A surface that mixes lysines, arginines and carboxylates with small hydrophobic side chains poses an awkward chemical problem: a binder has to cover the nonpolar spots without burying charges that have no partner. The site here, formed by helix, strand and loop residues of a bacterial molybdopterin synthase catalytic subunit, is such a surface, and the binder is a nanobody. All structures and binding outcomes described here are computed predictions, not measurements.

Target sequence: MDITLTLAELKKKPGFADNVGMVLVHNGVVRGWSRKDHAPVTSVRVTPDRARMDAICRELEARPGIFCILAEAVEGECRPGDDLLFLVVAGDIRENVKAVFAELLDRIKAEAVIKQECTA

Starting nanobody: EVQLVESGGRLVRTGGSLRLSCAASGSIFSIKRIGWFRQAPGKEREVVALILFGSGYLWHADFVKGRFTISRDNAKNTVYLQMNSLKPEDTAVYYCAASVEHDYLEYWGQGTQVTVSS

Structure prediction before any mutation:
């Protein structure tokens, strides 16, 4: 996902100007060390559950004040510095958007994205 | 800190069945998800099945759907993998793994060998 192009496309959607006061973006990037033990990471294998990801996004889009939710996860092997996850939440006001964004992020990471670190 | 101990791996014939067990101990209330991975010799470790503790949602990889079932006994803090219609391709070391704080599987068991003979 090119986030700059994605945001530009999002702003063109019918109803955006009338309904959106905030867009939050998560860009998950492979870190060069493991949180478990600080060991150097050589790669991360990502397995997305796309059906679960879509289900979470559809559920959360129904919450008050949410205009749309976009999610994209890579599949396969990533190296340090590579993008592996993009989440976008657009909605009316920060209270609604922040709450939904926090839940989306936690649920996607816990339920829809499986990561396996390879360390040196 | 979480400890995971697998058991139940053995030699079985093609078409046979086997149930693997994973006993969890330690800080088990922090577990967010737990499940099974496998690794055949010379191959990459691959996810087989997971349970999400919050929702109880069960996930199975496509290559085992209809044949393997993950389940959990909350009273015993034990997770099972029921393996039916076993094929030689299922031969691998099977690992139990758990996530506590993040979307990574931070804790891993030692593995249990499953061998499916022709």
């Amino acid at each position: 996902m090119d986030i700059t192009l994605t945001l530009a496309e999002l702003k063109k959607k019918p109803g955006f100007a009338d309904n959106v006061g905030m867009v939050l973006v998560h860009n998950g990037v492979v870190r060069g060390w493991s949180r478990k033990d600080h060991a150097p990471v050589t790669s991360v294998r990502v397995t997305p559950d796309r059906a679960r990801m879509d289900a979470i996004c559809r559920e959360l889009e129904a919450r008050p004040g949410i205009f749309c939710i976009l999610a994209e996860a890579v599949e396969g092997e990533c190296r340090p510095g590579d993008d592996l996850l993009f989440l976008v939440v657009a909605g009316d006001i920060r209270e609604n958007v922040k709450a939904v964004f926090a839940e989306l992020l936690d649920r996607i990471k816990a339920e829809a994205v499986i990561k396996q670190e390879c360390t040196a | 800190e979480v400890q995971l101990v697998e058991s139940g791996g053995r030699l079985v014939r093609t078409g046979g069945s086997l149930r693997l067990s994973c006993a969890a101990s330690g800080s088990i209330f922090s577990i967010k998800r737990i499940g099974w991975f496998r690794q055949a010799p010379g191959k990459e470790r691959e996810v087989v099945a997971l349970i999400l503790f919050g929702s109880g949602y069960l996930w199975h990889a496509d290559f085992v759907k209809g044949r393997f079932t993950i389940s959990r006994d909350n009273a015993k803090n034990t997770v099972y993998l029921q393996m039916n219609s076993l094929k030689p391709e299922d031969t691998a070391v099977y690992y139990c793994a758990a996530s506590v704080e993040h979307d990574y599987l931070e804790y891993w068991g030692q593995g249990t060998q499953v061998t499916v003979s022709s």

Residues are numbered sequentially along each chain, not by an antibody scheme.

The first mutant changes aspartate 103 to tryptophan in the nanobody's CDR3. The starting design has no reliable placement on the target, so none of its residues can be assigned contacts. The predicted effect is negative. The mutant's placement is also uncertain, which leaves the result unexplained.

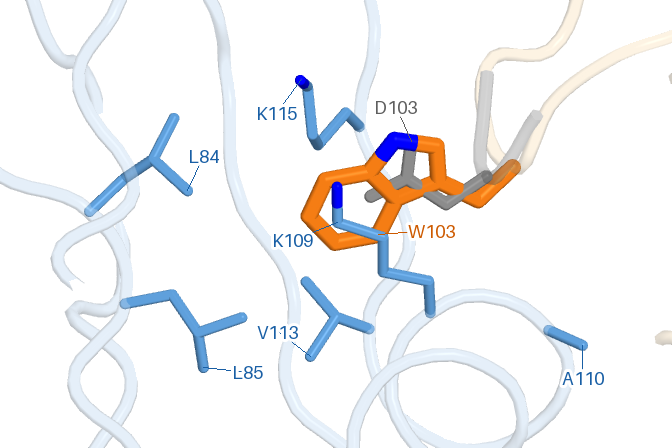
Aspartate 103 to tryptophan, with the old side chain in gray, the new one in orange and target residues, including Lys109, Ala110, Val113 and Lys115, in blue. Dashes in these pictures mark polar contacts in a single prediction; the text follows the consensus of the predictions, so the two can differ.

Again from the start, aspartate 103 to serine swaps the charge for a small hydroxyl group. This is predicted to be damaging, and no trustworthy interface emerges.

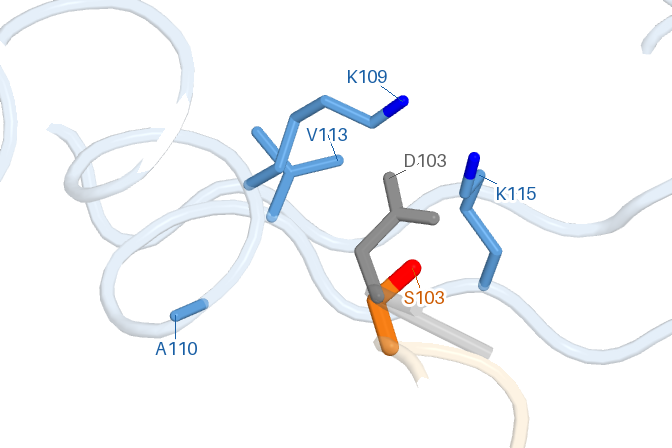
Aspartate 103 to serine, with target Lys109, Ala110, Val113 and Lys115.

In CDR1, arginine 33 to phenylalanine replaces a flexible cation with an aromatic ring. The predicted effect is negative, with the binding geometry still unresolved.

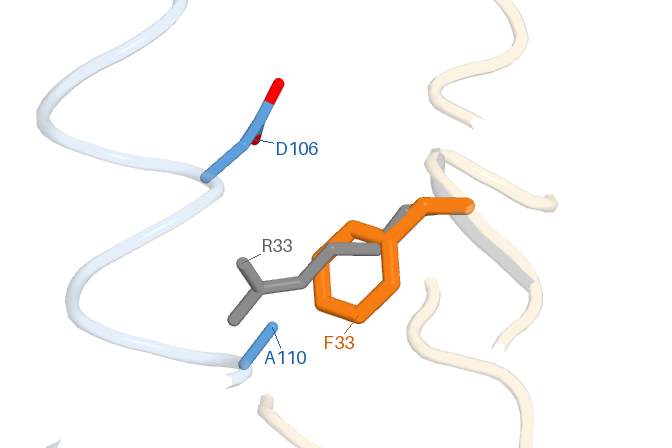
Arginine 33 to phenylalanine near target Asp106 and Ala110, with the old binder overlaid on the new pose.

A CDR2 mutant combines serine 55 to tryptophan with tryptophan 59 to asparagine. Together they are predicted to be damaging. There are no dependable contacts to interpret, and neither edit can be singled out.

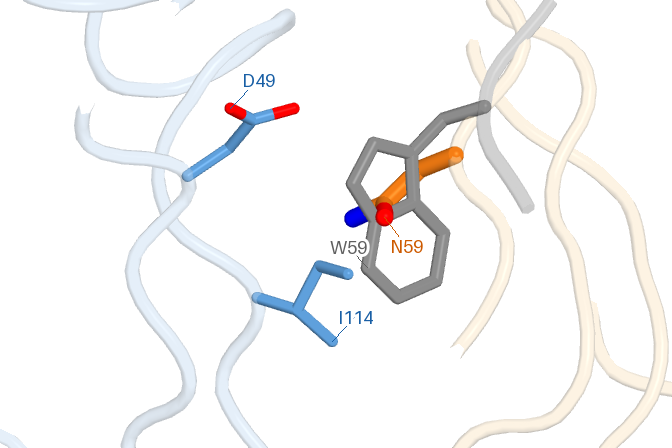
Tryptophan 59 to asparagine, with target Asp49 and Ile114.

Leucine 105 to asparagine makes a hydrophobic CDR3 position polar. Relative to the start, the predicted effect is negative, and the nanobody again lacks a settled position.

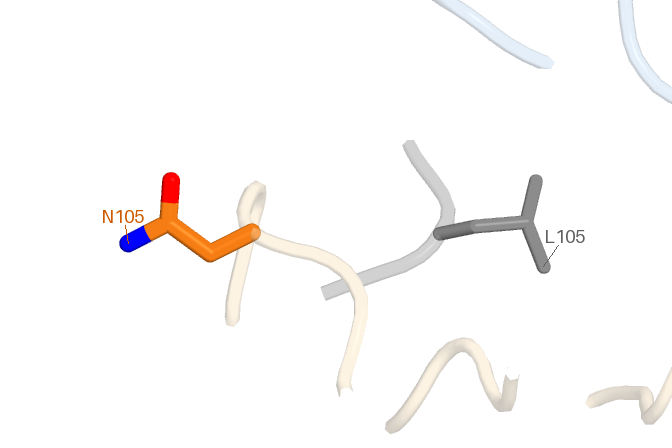
Leucine 105 to asparagine, with the old binder overlaid on the new pose and no target residue near enough to draw.

Aspartate 103 to glycine removes that side chain altogether. It is predicted to be damaging. Bulky, small and absent side chains have now all fared worse here, which suggests that the carboxylate is useful, although no reliable structure shows why.

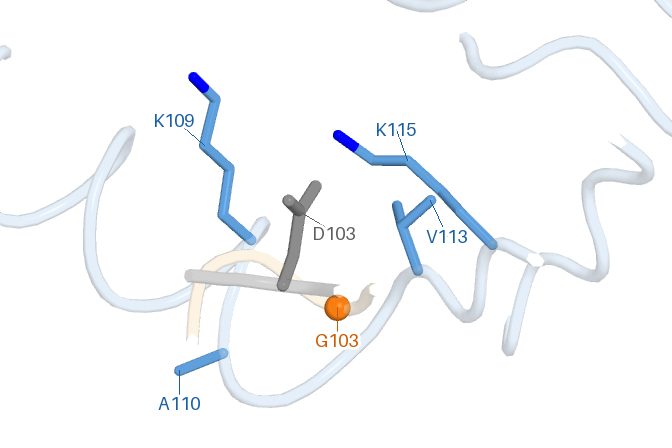
Aspartate 103 to glycine, with target Lys109, Ala110, Val113 and Lys115.

Arginine 33 to valine, paired with histidine 102 to glutamate, makes the binding loops more acidic. The pair has a negative predicted effect, and the modelled complex is too uncertain to supply a reason.

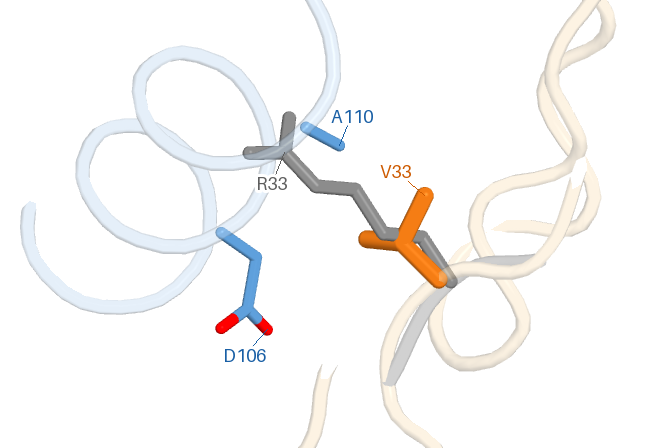
Arginine 33 to valine near target Asp106 and Ala110, with the old binder overlaid on the new pose.

Leucine 52 to valine shortens a hydrophobic CDR2 side chain by one carbon. The predicted effect is strongly positive, and this becomes the best design so far. The nanobody now adopts a well-defined pose, with its Val52 against Ala110 and Glu111 of a target helix. The smaller side chain plausibly lets the loops settle closer to that helix.

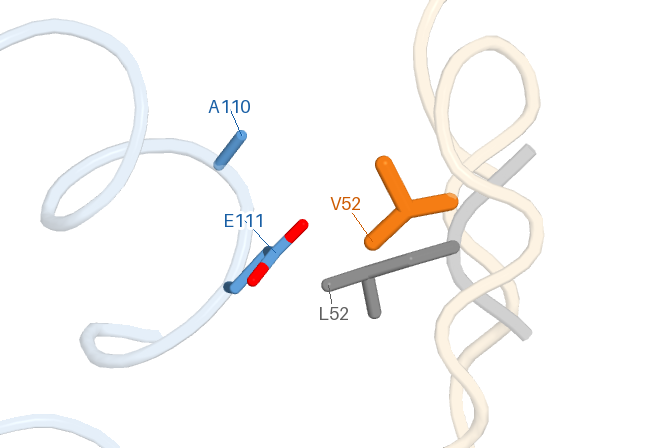
Leucine 52 to valine, with target Ala110 and Glu111.

With Val52 carried forward, the next edit is arginine 33 to tyrosine. The arginine hydrogen-bonds to the backbone of target Lys109, Ala110 and Val113 and rests against Ala110. The edit is predicted to be severely damaging, and the pose becomes uncertain again. A guanidinium group can donate to several backbone carbonyls at once, a role that tyrosine probably cannot fill.

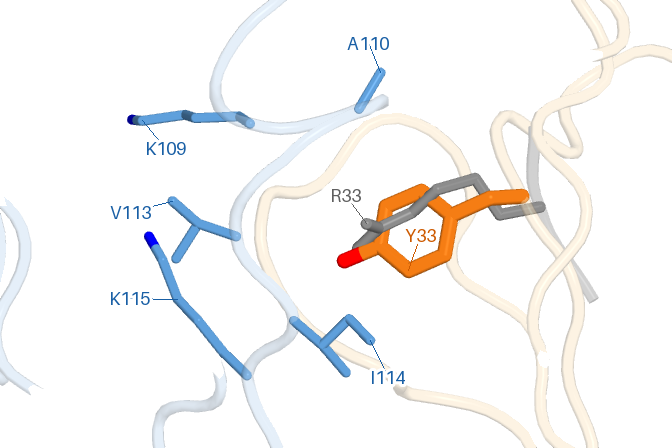
Arginine 33 to tyrosine, with target Lys109, Ala110, Val113, Ile114 and Lys115.

Tyrosine 57 to histidine comes together with tyrosine 104 to lysine. In CDR2, Tyr57 hydrogen-bonds to target Asp49 and lies against Arg52 and Glu111; in CDR3, Tyr104 contacts target Val44, Lys115 and Glu117. The predicted effect is strongly negative. No clear placement survives, perhaps because two separate aromatic contacts are disturbed at once.

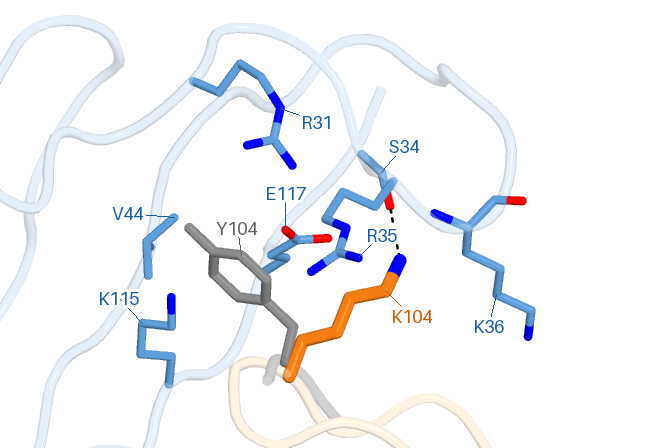
Tyrosine 104 to lysine, with target residues including Val44, Lys115 and Glu117.

Another mutant joins tyrosine 57 to arginine with histidine 102 to aspartate. Tyr57 has its hydrogen bond to target Asp49, while His102 in CDR3 touches and hydrogen-bonds to target Arg35. The combination is predicted to be damaging. Asp102 keeps the contact without the bond, and Arg57 sits beside target Arg52, where repulsion is likely. Nanobody Trp59 gains a hydrogen bond to target Asp49, but Arg33 loses its bonds to target Lys109 and Ala110, and Ser55 its bond to target Glu111.

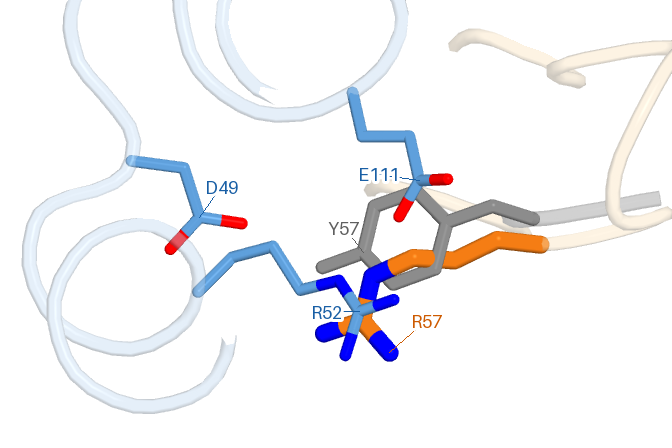
Tyrosine 57 to arginine, with target Asp49, Arg52 and Glu111.

Serine 55 to glycine alters the CDR2 residue that hydrogen-bonds to target Glu111. Its predicted effect is negative. Glycine makes no lasting contact, and nanobody Arg33 loses its bond to the backbone of target Ala110, so the serine may help hold both loops against the helix.

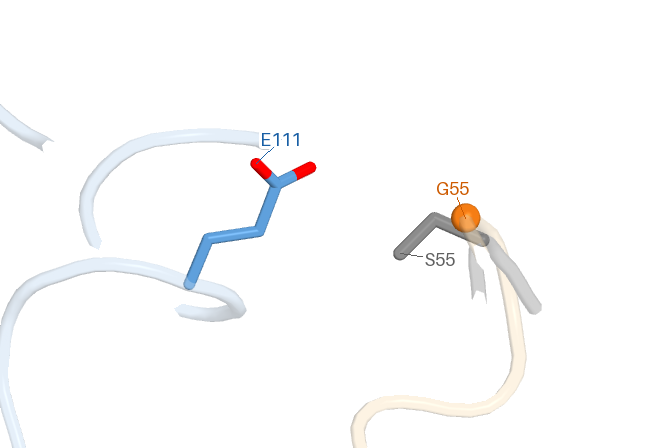
Serine 55 to glycine, with target Glu111.

In CDR3, leucine 105 to phenylalanine accompanies glutamate 106 to aspartate. Leu105 only grazes target Ile114 and Lys115, and the backbone of Glu106 hydrogen-bonds to target Lys36. The pair is predicted to be advantageous, and both edits join the best design so far. The new residues make the same contacts, while nanobody Val52 loses touch with target Ala110, so the contacts do not explain the gain.

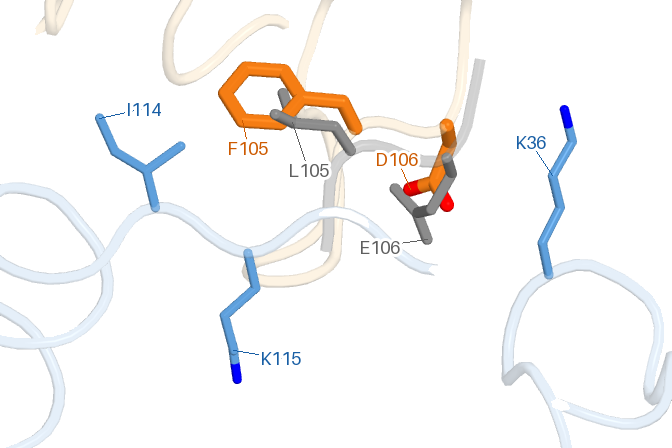
Leucine 105 to phenylalanine and glutamate 106 to aspartate, with target Lys36, Ile114 and Lys115.

Next come aspartate 103 to tyrosine and phenylalanine 105 to isoleucine. Asp103 forms salt bridges with target Lys109 and Lys115, and Phe105 brushes target Ile114 and Lys115. Here the predicted effect is strongly negative. Tyr103 lies against target Lys109 and Ala110, and Ile105 makes a main-chain hydrogen bond with target Lys115. Losing the salt bridges is a likely cost, though nanobody Tyr57 also loses its bond to target Asp49, and Trp59 its contact with target Thr47.

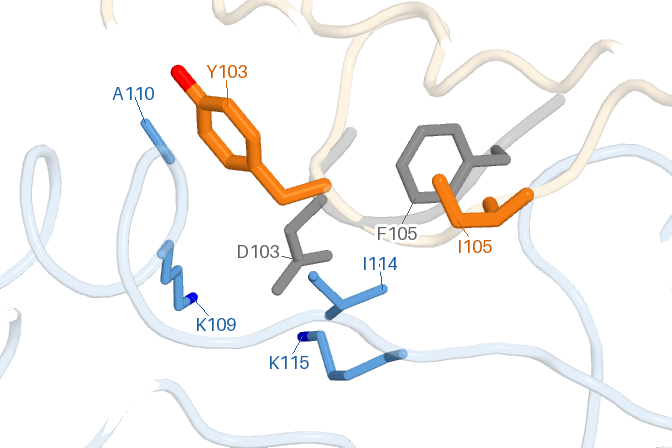
Aspartate 103 to tyrosine and phenylalanine 105 to isoleucine, with target Lys109, Ala110, Ile114 and Lys115.

Tryptophan 59 to valine is combined with aspartate 106 to tryptophan. Trp59 covers target Thr47, Asp49 and Ile114, while the Asp106 backbone bonds to target Lys36. This mutant is predicted to be highly damaging. Val59 scarcely reaches target Glu111, and Trp106 bonds to the backbone of target Lys115. The nanobody framework gains contacts with target Ile114 and Gln116, but Asp103 loses its salt bridge to target Lys109, and Arg33 its bond to target Ala110. The interface appears to shift without making up for the missing ring at position 59.

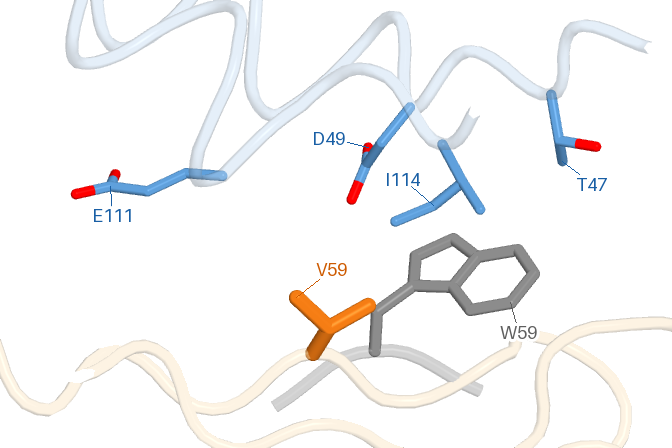
Tryptophan 59 to valine, with target Thr47, Asp49, Glu111 and Ile114.

Tyrosine 104 to lysine now appears alone, replacing the ring that lies on target Val44, Lys115 and Glu117. The predicted effect is large and negative. Lysine retains only the Glu117 contact and forms no salt bridge, suggesting that these target strands favor a broad ring over a flexible cation.

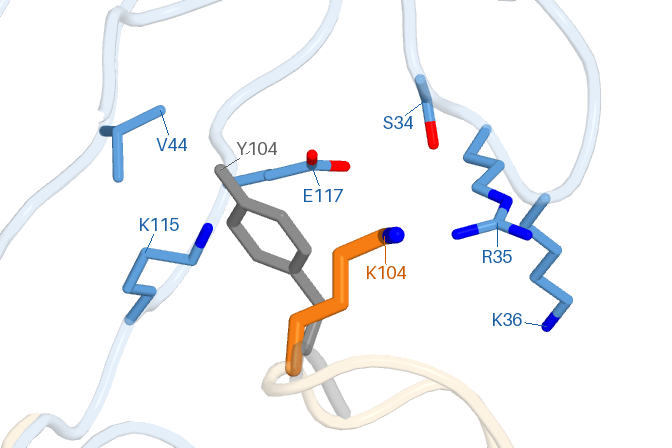
Tyrosine 104 to lysine, with target Ser34, Arg35, Lys36, Val44, Lys115 and Glu117.

Aspartate 103 to glutamate lengthens the side chain that pairs with target Lys109 and Lys115. The edit is predicted to be tolerated, with essentially no change, and is not carried forward. Both salt bridges persist, presumably because the flexible lysines accommodate either length.

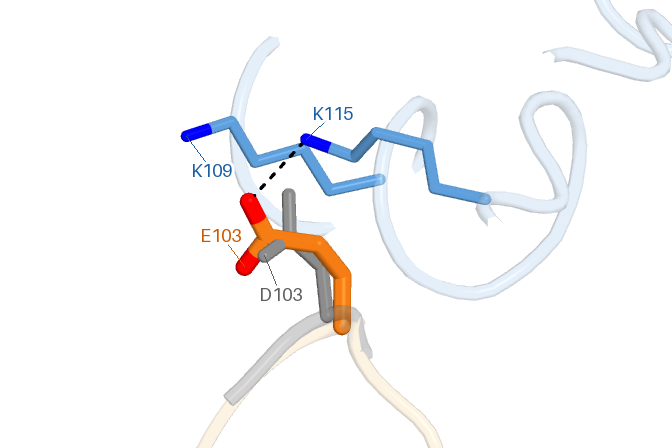
Aspartate 103 to glutamate, with target Lys109 and Lys115.

Also in CDR3, glutamate 101 to aspartate is paired with histidine 102 to glycine. Glu101 has no consistent partner, and His102 leans on target Arg35. The predicted effect is positive, and both edits are kept. Asp101 forms a salt bridge with target Arg35, Gly102 lightly touches target Lys109 and Ala110, and nanobody Val52 regains its Ala110 contact. Glycine may give the loop the freedom to form this bridge, though neither edit is tested alone. The gain comes despite nanobody Asp106 approaching the like-charged target Glu117.

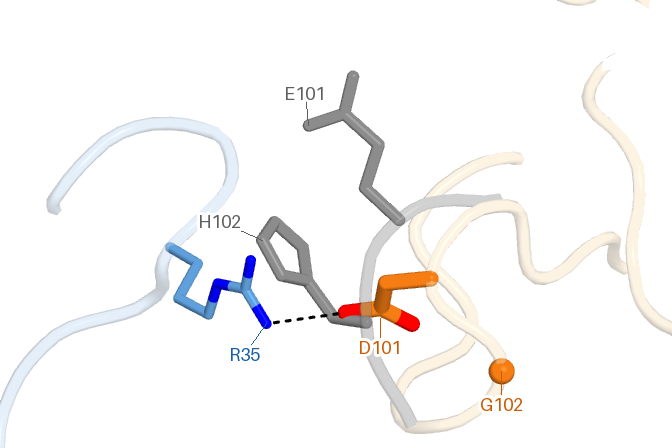
Glutamate 101 to aspartate and histidine 102 to glycine near target Arg35, with the old binder overlaid on the new pose.

That mutant is the best design overall. It differs from the start by Val52, Asp101, Gly102, Phe105 and Asp106, is predicted to be far better, and has a confidently modelled interface.

Final nanobody: EVQLVESGGRLVRTGGSLRLSCAASGSIFSIKRIGWFRQAPGKEREVVALIVFGSGYLWHADFVKGRFTISRDNAKNTVYLQMNSLKPEDTAVYYCAASVDGDYFDYWGQGTQVTVSS

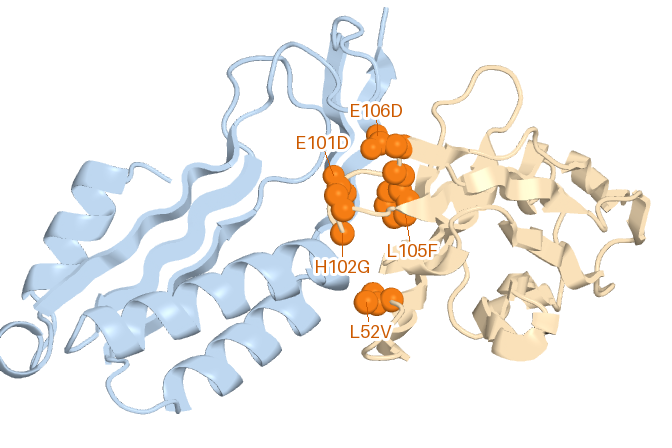
The whole final complex, with the target in pale blue, the nanobody in pale orange and the side chains that differ from the start as orange spheres.

Against the target helix bearing Lys109, Ala110 and Glu111, the predictions favor a close fit supported by hydrogen bonds. The nanobody supplies this with a compact valine at 52, an arginine at 33 for the target backbone, and a serine at 55 for target Glu111. Across the target's strands and neighboring residues, they favor large aromatic side chains: nanobody Tyr104 most clearly, and Tyr57 and Trp59 on the evidence of paired edits. Nanobody Phe37, Val47 and Leu50 add packing around target Thr47, Ile114 and Gln116, but are never varied.

For the target's basic residues, the predictions favor carboxylates in CDR3: aspartate or glutamate at 103 for target Lys109 and Lys115, and Asp101, alongside Gly102, for target Arg35. Nanobody Phe105 and Asp106 are favored as a pair, for no evident structural reason. The predictions argue against the longer leucine at 52, an uncharged residue at 33 or 103, glycine at 55, lysine at 104 and, more tentatively, a positive charge at 57 beside target Arg52.